Engineer: The target is the phage head closure protein from Anaerotignum.

Target sequence: MYNDVVTLLAEKTVRDEVGTKQTFYEEREVFAEELPINQSEFFKCRETGLRPALCLRIPYGEYEQEEVLRFGGRLYSVYRFRNGFHHTELYCEARSGLYEHKG

Starting nanobody sequence: EVQLLESGGGEVQPGGSLRLSCAASGFAFARYRMSWYRQAPGKQREWVSEIRINGRTDYAESVKGRFTISRDNAKNTLYLQMSSLRAEDTAVYYCAKDGYIFDPGNGQHWGQGTLVTVKP

Predicted complex (target, then binder):
């Protein structure tokens, strides 16, 4: 059951003539359920140095391949996702830094 | 320290193919968006392609359908497969580690580049 909410941070980017980008994020709240992270995920991540910290299930069709999300007041990177029939699972690592929501 | 070492450049005829590689070290490669840029003689450096942490890729319009960016996080290596090469693709190609906007001490870094020459 989706008893939580996650904020997906959709990157909006304009690139200038040399490819330098100016980036802001649009926020979109979607229903979410936190799932346990199983042992196999930690094992898969040992080779790459990633540290799984959050697994979320959100409704099918809500994920637009956003790279960053906010959950429980913390920022996470989505390092992989998996689509199922009725939901998408997001596998996330906690990221350092501060996000100031500007609107 | 961040090091990015490009290789795979060379001379090729129009319509030919090359695969560029970029060996990365000194940072947690899997945690960062990676990009390719290029600079033709006498021109400004331009963005070519990027690959995000979650595997999403994006390309400049001038290379869509001809170039494919990929990464191997276990080998800390970024790739650019170039096909249907044209004279306008002649440039020094640079691998870049992108900065992470939510971590101010973690800016963009560049390699030294590898030359691609497409013969007329």
């Amino acid at each position: 059951m989706y008893n939580d909410v996650v904020t997906l941070l959709a990157e909006k980017t304009v690139r200038d003539e040399v490819g330098t980008k100016q980036t802001f994020y649009e926020e979109r709240e979607v229903f979410a359920e936190e799932l346990p992270i199983n042992q196999s995920e930690f094992f898969k991540c040992r080779e790459t140095g990633l540290r799984p910290a959050l697994c979320l299930r959100i409704p099918y069709g809500e994920y637009e391949q956003e790279e960053v999300l906010r959950f429980g007041g913390r920022l996470y990177s989505v390092y992989r996702f998996r689509n199922g029939f009725h939901h998408t699972e997001l596998y996330c690592e906690a990221r350092s830094g501060l996000y100031e929501h500007k609107g | 320290e961040v090091q990015l070492l490009e290789s795979g450049g060379g001379e090729v005829q129009p319509g030919g193919s090359l695969r560029l590689s970029c060996a990365a070290s000194g940072f947690a490669f899997a945690r960062y968006r990676m990009s390719w840029y290029r600079q033709a003689p006498g021109k400004q450096r331009e963005w070519v392609s990027e690959i995000r942490i979650n595997g999403r890729t994006d390309y400049a319009e001038s290379v869509k359908g001809r170039f494919t960016i990929s990464r191997d996080n276990a080998k800390n290596t970024l790739y650019l497969q170039m096909s249907s090469l044209r004279a306008e693709d002649t440039a020094v190609y640079y691998c870049a580690k992108d900065g992470y906007i939510f971590d101010p001490g973690n800016g963009q870094h560049w390699g030294q580049g590898t030359l691609v020459t497409v013969k007329p």

Analyst: Every structure and effect on binding discussed here is computed, not measured.

Engineer: How does A28->T/R56->I alter the way the binder recognises the target?

Analyst: Predicted recognition improves, and this mutant becomes the incumbent. In CDR1, T28 rests against target G49, where alanine had no stable contact. In CDR2, I56 keeps arginine's contact with target Q65 and adds the nonpolar ring of F81. Binder R52 loses its salt bridge to target E11. The added packing may outweigh that, though neither swap is tested alone.

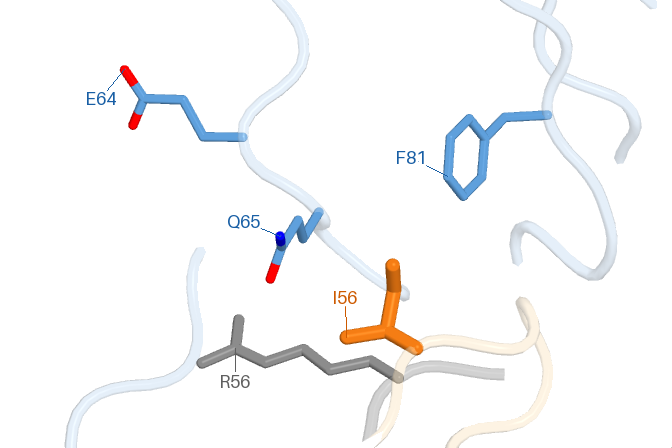
R56->I near target Q65 and F81, with the old side chain gray, the new one orange and target residues blue. Each close-up shows one of several predicted models, with close polar atoms joined by dashes; the description keeps to bonds found in a majority of the models.

Engineer: Does R33->H reduce the binder's affinity for the target?

Analyst: Yes, predicted affinity falls sharply. Binder R33 forms salt bridges with target E11 and E67, and with histidine no reliable binding mode emerges. In these surroundings, a shorter, mostly neutral side chain probably cannot replace those charge pairs.

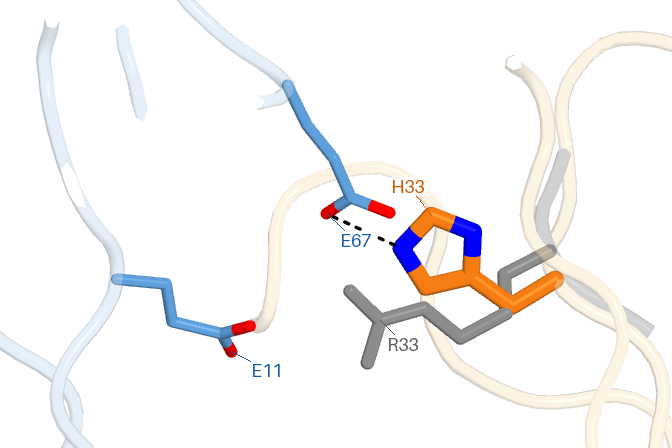
R33->H beside target E11 and E67.

Engineer: Verdict on R33->N/R52->E?

Analyst: Strongly detrimental in the prediction. The mutant cannot be placed with confidence. It removes the arginine bridging target E11 and E67 and turns binder R52, also against E67, into an acid. Repulsion from that acidic patch is plausible.

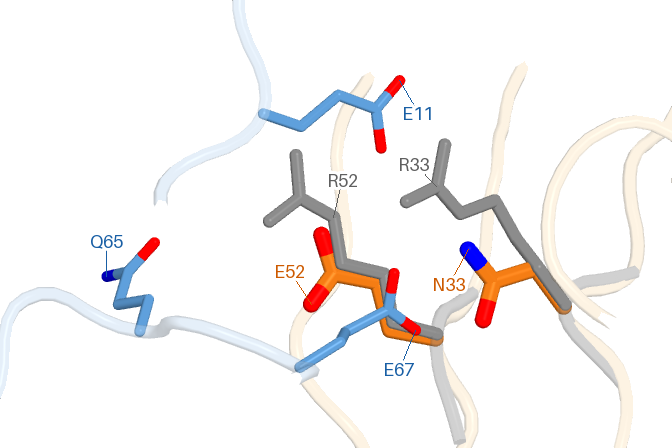
R33->N/R52->E laid onto the incumbent's pose, near target E11, Q65 and E67.

Engineer: How does N54->I alter recognition?

Analyst: Predicted recognition is about unchanged, so the incumbent stays. Binder N54 hydrogen-bonds to target Y63 and the Q65 backbone, and touches F81. Isoleucine gives up those bonds and lies against Q65, V78, Y79 and F81, apparently an even trade.

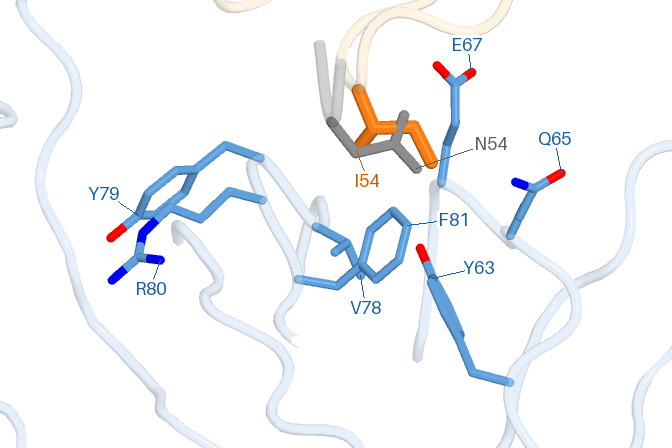
N54->I among target Y63, Q65, V78, Y79 and F81.

Engineer: Does R33->N/F102->M reduce affinity?

Analyst: Yes, modelled affinity drops steeply, and no dependable complex emerges. The swaps remove both the charge paired with target E11 and E67 and the CDR3 ring resting on target V68 and L75. Either loss could be responsible.

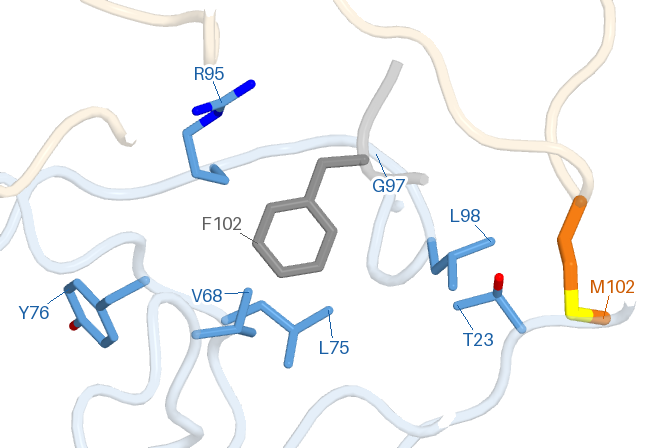
F102->M laid onto the incumbent's pose, near target V68 and L75.

Engineer: Verdict on R31->H/I101->R?

Analyst: Detrimental, as computed. Binder H31 hydrogen-bonds to target E93, but lacks arginine's salt bridge there and its bond to the G49 backbone. Binder R101 touches target Y25, as isoleucine did. The binder shifts, gaining contacts with target A10, E11 and T13 while losing its packing against G49 and L50 and the salt bridge from binder R33 to target E11. A loosened CDR1 may be the cost.

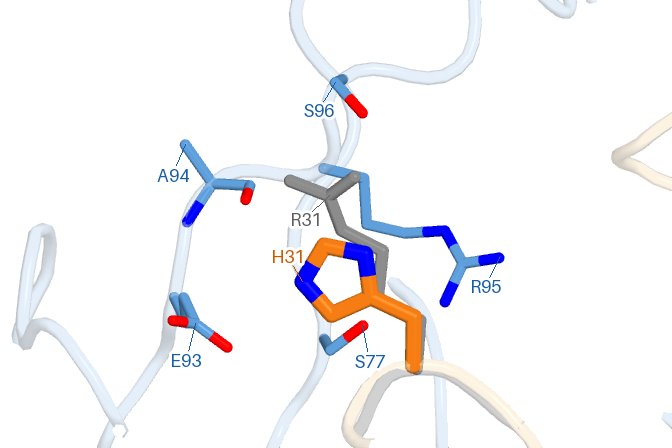
R31->H near target E93 and R95, with the old binder laid onto the new pose.

Engineer: How does R33->H/R52->G/N54->L/P104->G alter recognition?

Analyst: Recognition is predicted to improve, and this becomes the incumbent. Binder H33 hydrogen-bonds to target E67, which G52 only grazes. Binder L54 trades asparagine's hydrogen bonds for packing across target E67, V78, Y79, R80 and F81. Position 104 makes no lasting contact either way. Binder R31 loses its bond to target G49, and framework N73 leaves target T48.

Histidine at 33 is very costly alone, so its companions matter. Perhaps removing the bulky R52 lets H33 and L54 settle around target E67.

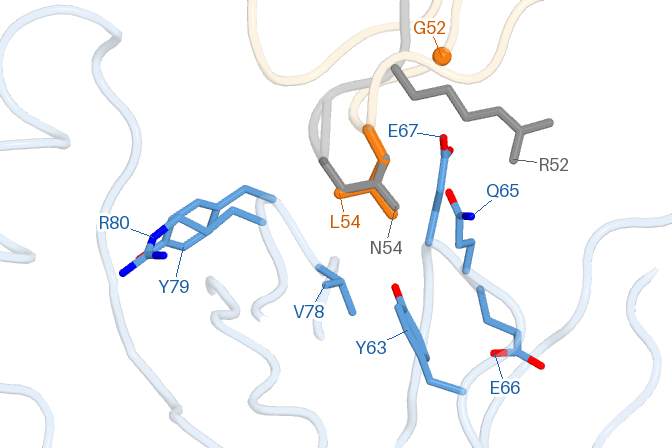
R52->G/N54->L near target E67, V78, Y79 and R80.

Engineer: Does G52->Y/L54->W/I56->R/F102->W reduce affinity?

Analyst: Yes, expected affinity is far lower, with no credible placement. Every swap adds bulk: beside target E67, against V78 to F81, at Q65, and in the nonpolar patch around L9, Y25 and L75. Crowding is plausible, but no single swap can be blamed.

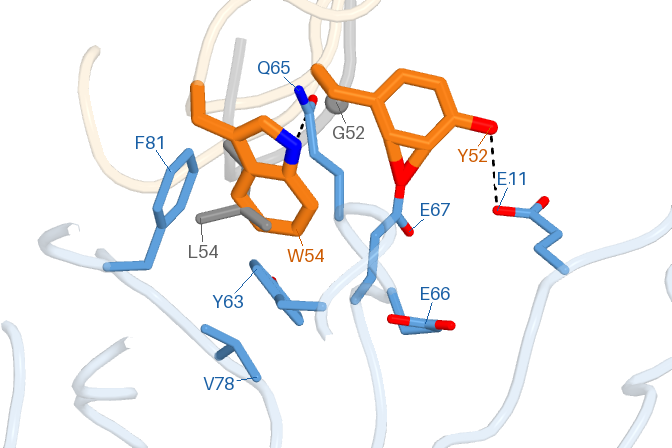
G52->Y/L54->W near target E11, E67, V78 and F81.

Engineer: Verdict on F102->I?

Analyst: Predicted to be highly detrimental. The incumbent's F102 reaches target L9, Y25, V68, L75, L98 and Y99, while the mutant has no trustworthy pose. Isoleucine may cover this broad patch less well than a flat ring.

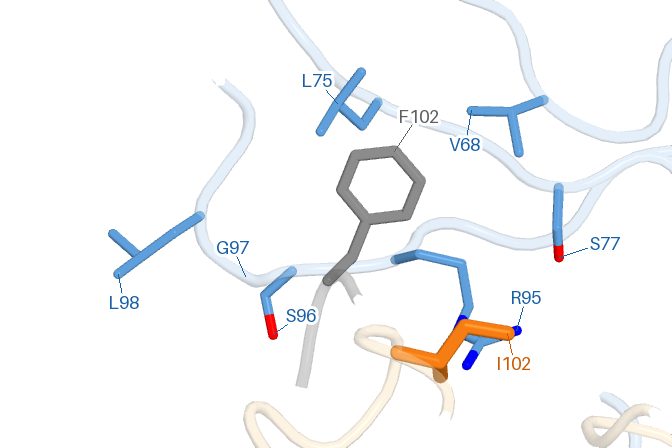
F102->I laid onto the incumbent's pose, near target V68, L75 and L98.

Engineer: How does Y100->A/F102->I alter recognition?

Analyst: Modelled recognition is roughly unchanged, and the incumbent stays. Binder I102 now sits against target V68, L75 and R95, while A100 only brushes R95, where tyrosine packed. Trimming residue 100 thus offsets the isoleucine penalty, possibly by giving CDR3 room to reseat.

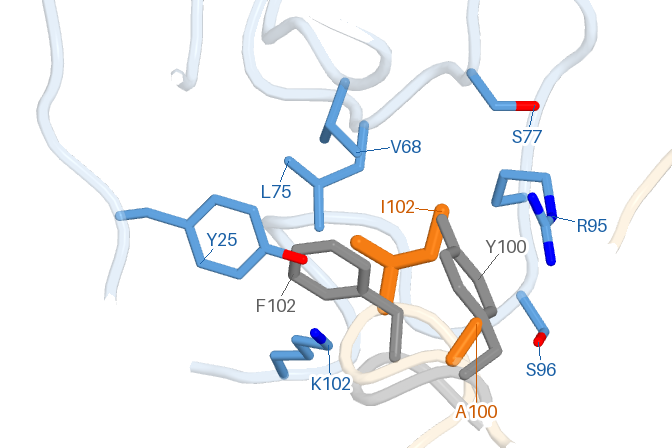
Y100->A/F102->I near target V68, L75 and R95.

Engineer: Does Q108->D reduce affinity?

Analyst: No, predicted affinity increases, making this the incumbent. Neither residue at this CDR3 position holds a target contact, so the effect looks indirect, perhaps through loop shape. Binder I101 gains target V68 and R95, and binder N106 gains a hydrogen bond to the target K21 backbone. Binder L54, I56 and F102 let go of target R80, Q65 and L98, respectively.

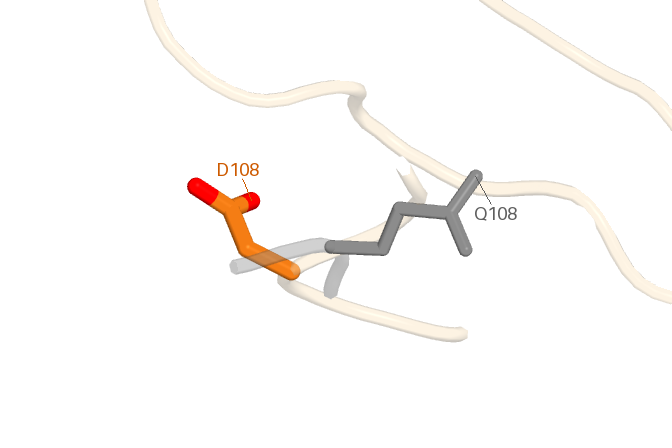
Q108->D, with no target residue near enough to draw.

Engineer: Verdict on G105->Q/N106->T?

Analyst: Detrimental, by prediction. Binder G105 skims target K21, while N106 lies against T20 and K21 and bonds to the K21 backbone. Neither replacement keeps a steady contact. Binder Y100 also loses target R95, and I101 loses target Y25 and V68, suggesting a disturbance along CDR3.

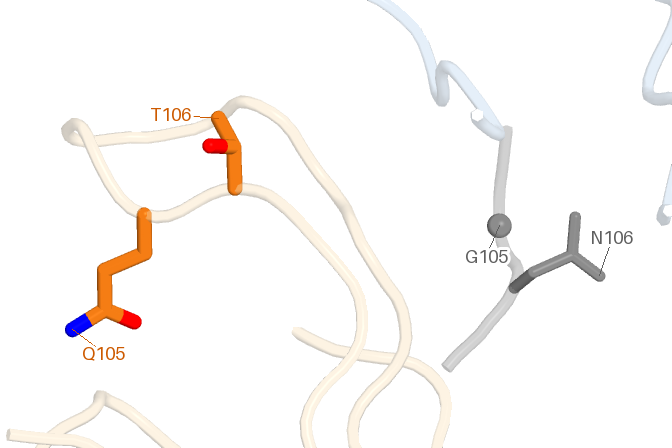
G105->Q/N106->T, with the old binder laid onto the new pose and no target residue near enough to draw.

Engineer: How does I53->V/L54->V/I101->L/F102->Y alter recognition?

Analyst: Computed recognition worsens greatly. Both valines preserve their CDR2 contacts, and V54 adds target Q65 and a backbone bond to E67, so CDR3 is the likelier cause. Binder L101 meets target E100 instead of Y25, V68 and R95. Binder Y102 abandons target L9, Y25 and L75 and scarcely reaches R95, perhaps because its hydroxyl suits that patch poorly. Binder Y100 and N106 lose packing too.

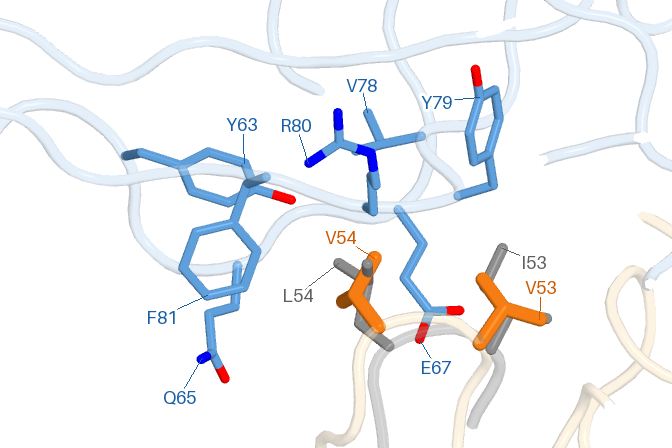
I53->V/L54->V near target Q65, E67, V78, Y79 and F81.

Engineer: Does L54->D/Y100->K reduce affinity?

Analyst: Yes, a large decrease is predicted, with no convincing complex. Aspartate brings a negative charge to where leucine met target E67, V78, Y79 and F81. Lysine brings a positive one to where tyrosine met target R95. Both could be repelled.

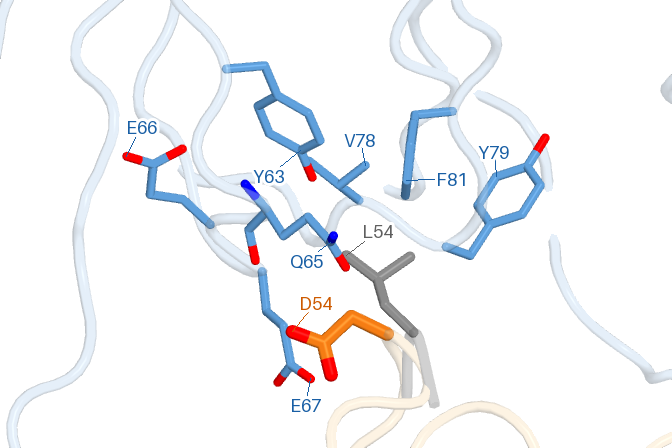
L54->D laid onto the incumbent's pose, near target E67, V78, Y79 and F81.

Engineer: Verdict on A30->F?

Analyst: Detrimental, as modelled. Phenylalanine touches target L50 just as alanine does, but binder T28, R31 and L54 lose their packing against target G49, E93 and F81, respectively. The ring probably pushes them away.

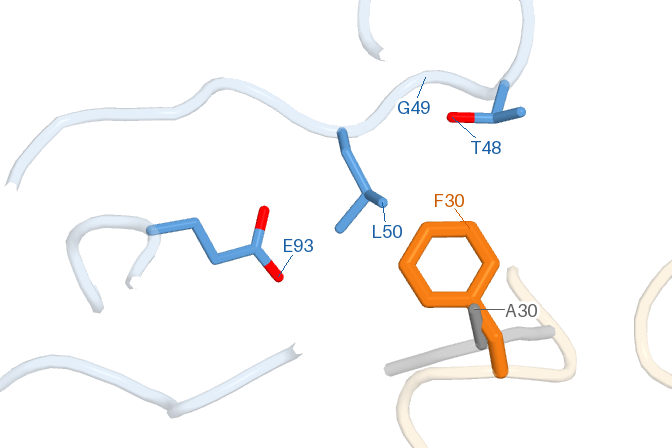
A30->F near target G49, L50 and E93.

Engineer: How does D98->S/Y100->A/G104->Q/N106->T alter recognition?

Analyst: Predicted recognition worsens. The swaps at 98 and 104 drop glancing contacts around target K21, binder A100 hardly reaches target R95, and T106 loses asparagine's hold on target T20 and K21. Binder L54 and F102 regain target R80 and L98, apparently without making up the difference.

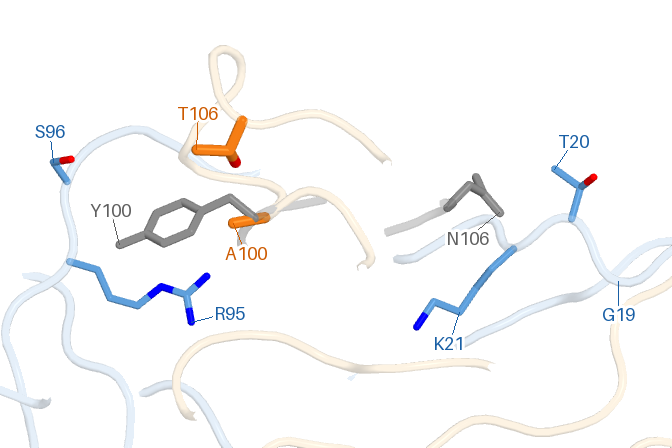
Y100->A/N106->T near target T20, K21 and R95.

Engineer: Which design comes out best overall?

Analyst: The one carrying A28->T/R33->H/R52->G/N54->L/R56->I/P104->G/Q108->D. It is predicted to bind far better than the start, with moderate confidence in the modelled interface.

Final sequence: EVQLLESGGGEVQPGGSLRLSCAASGFTFARYHMSWYRQAPGKQREWVSEIGILGITDYAESVKGRFTISRDNAKNTLYLQMSSLRAEDTAVYYCAKDGYIFDGGNGDHWGQGTLVTVKP

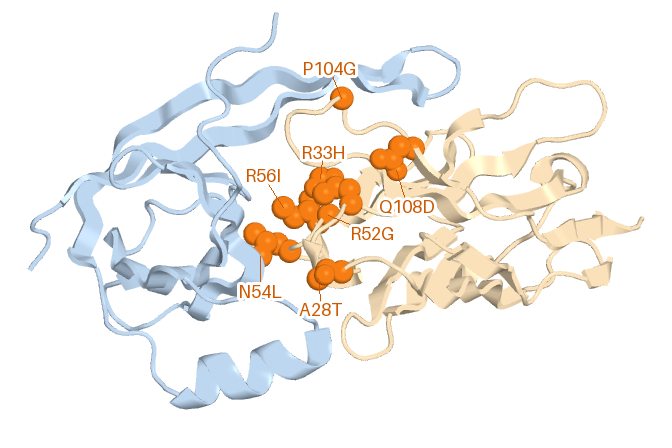
The final complex, with the target pale blue, the binder pale orange and side chains that differ from the start as orange spheres.

Engineer: What does this target want from a binder?

Analyst: The predictions favor polar partners for its acids: binder R31 for target E93, and binder H33 and the I53 backbone for target E67. That histidine is favored only in combination, here with G52, L54 and G104. Framework W47 and E50, never varied, hold the target's stretch from R15 to K21.

They also favor fitted nonpolar side chains: leucine at binder 54 against target V78, Y79 and F81, a small residue at 30 against target L50, and binder I101 and F102 over target L9, Y25, V68 and L75. Binder Y100 rests on target R95, and isoleucine at 102 is tolerated with that tyrosine trimmed to alanine. Asparagine at 106 suits the target K21 backbone, seemingly helped from a distance by binder D108.

The predictions argue against replacing R33 or F102 in isolation and against bulk at 30. Less certainly, since those swaps come in groups, they disfavor oversized rings at 52, 54 and 102, losing R31 or N106, acids facing target E67, and a positive charge at 100 facing target R95.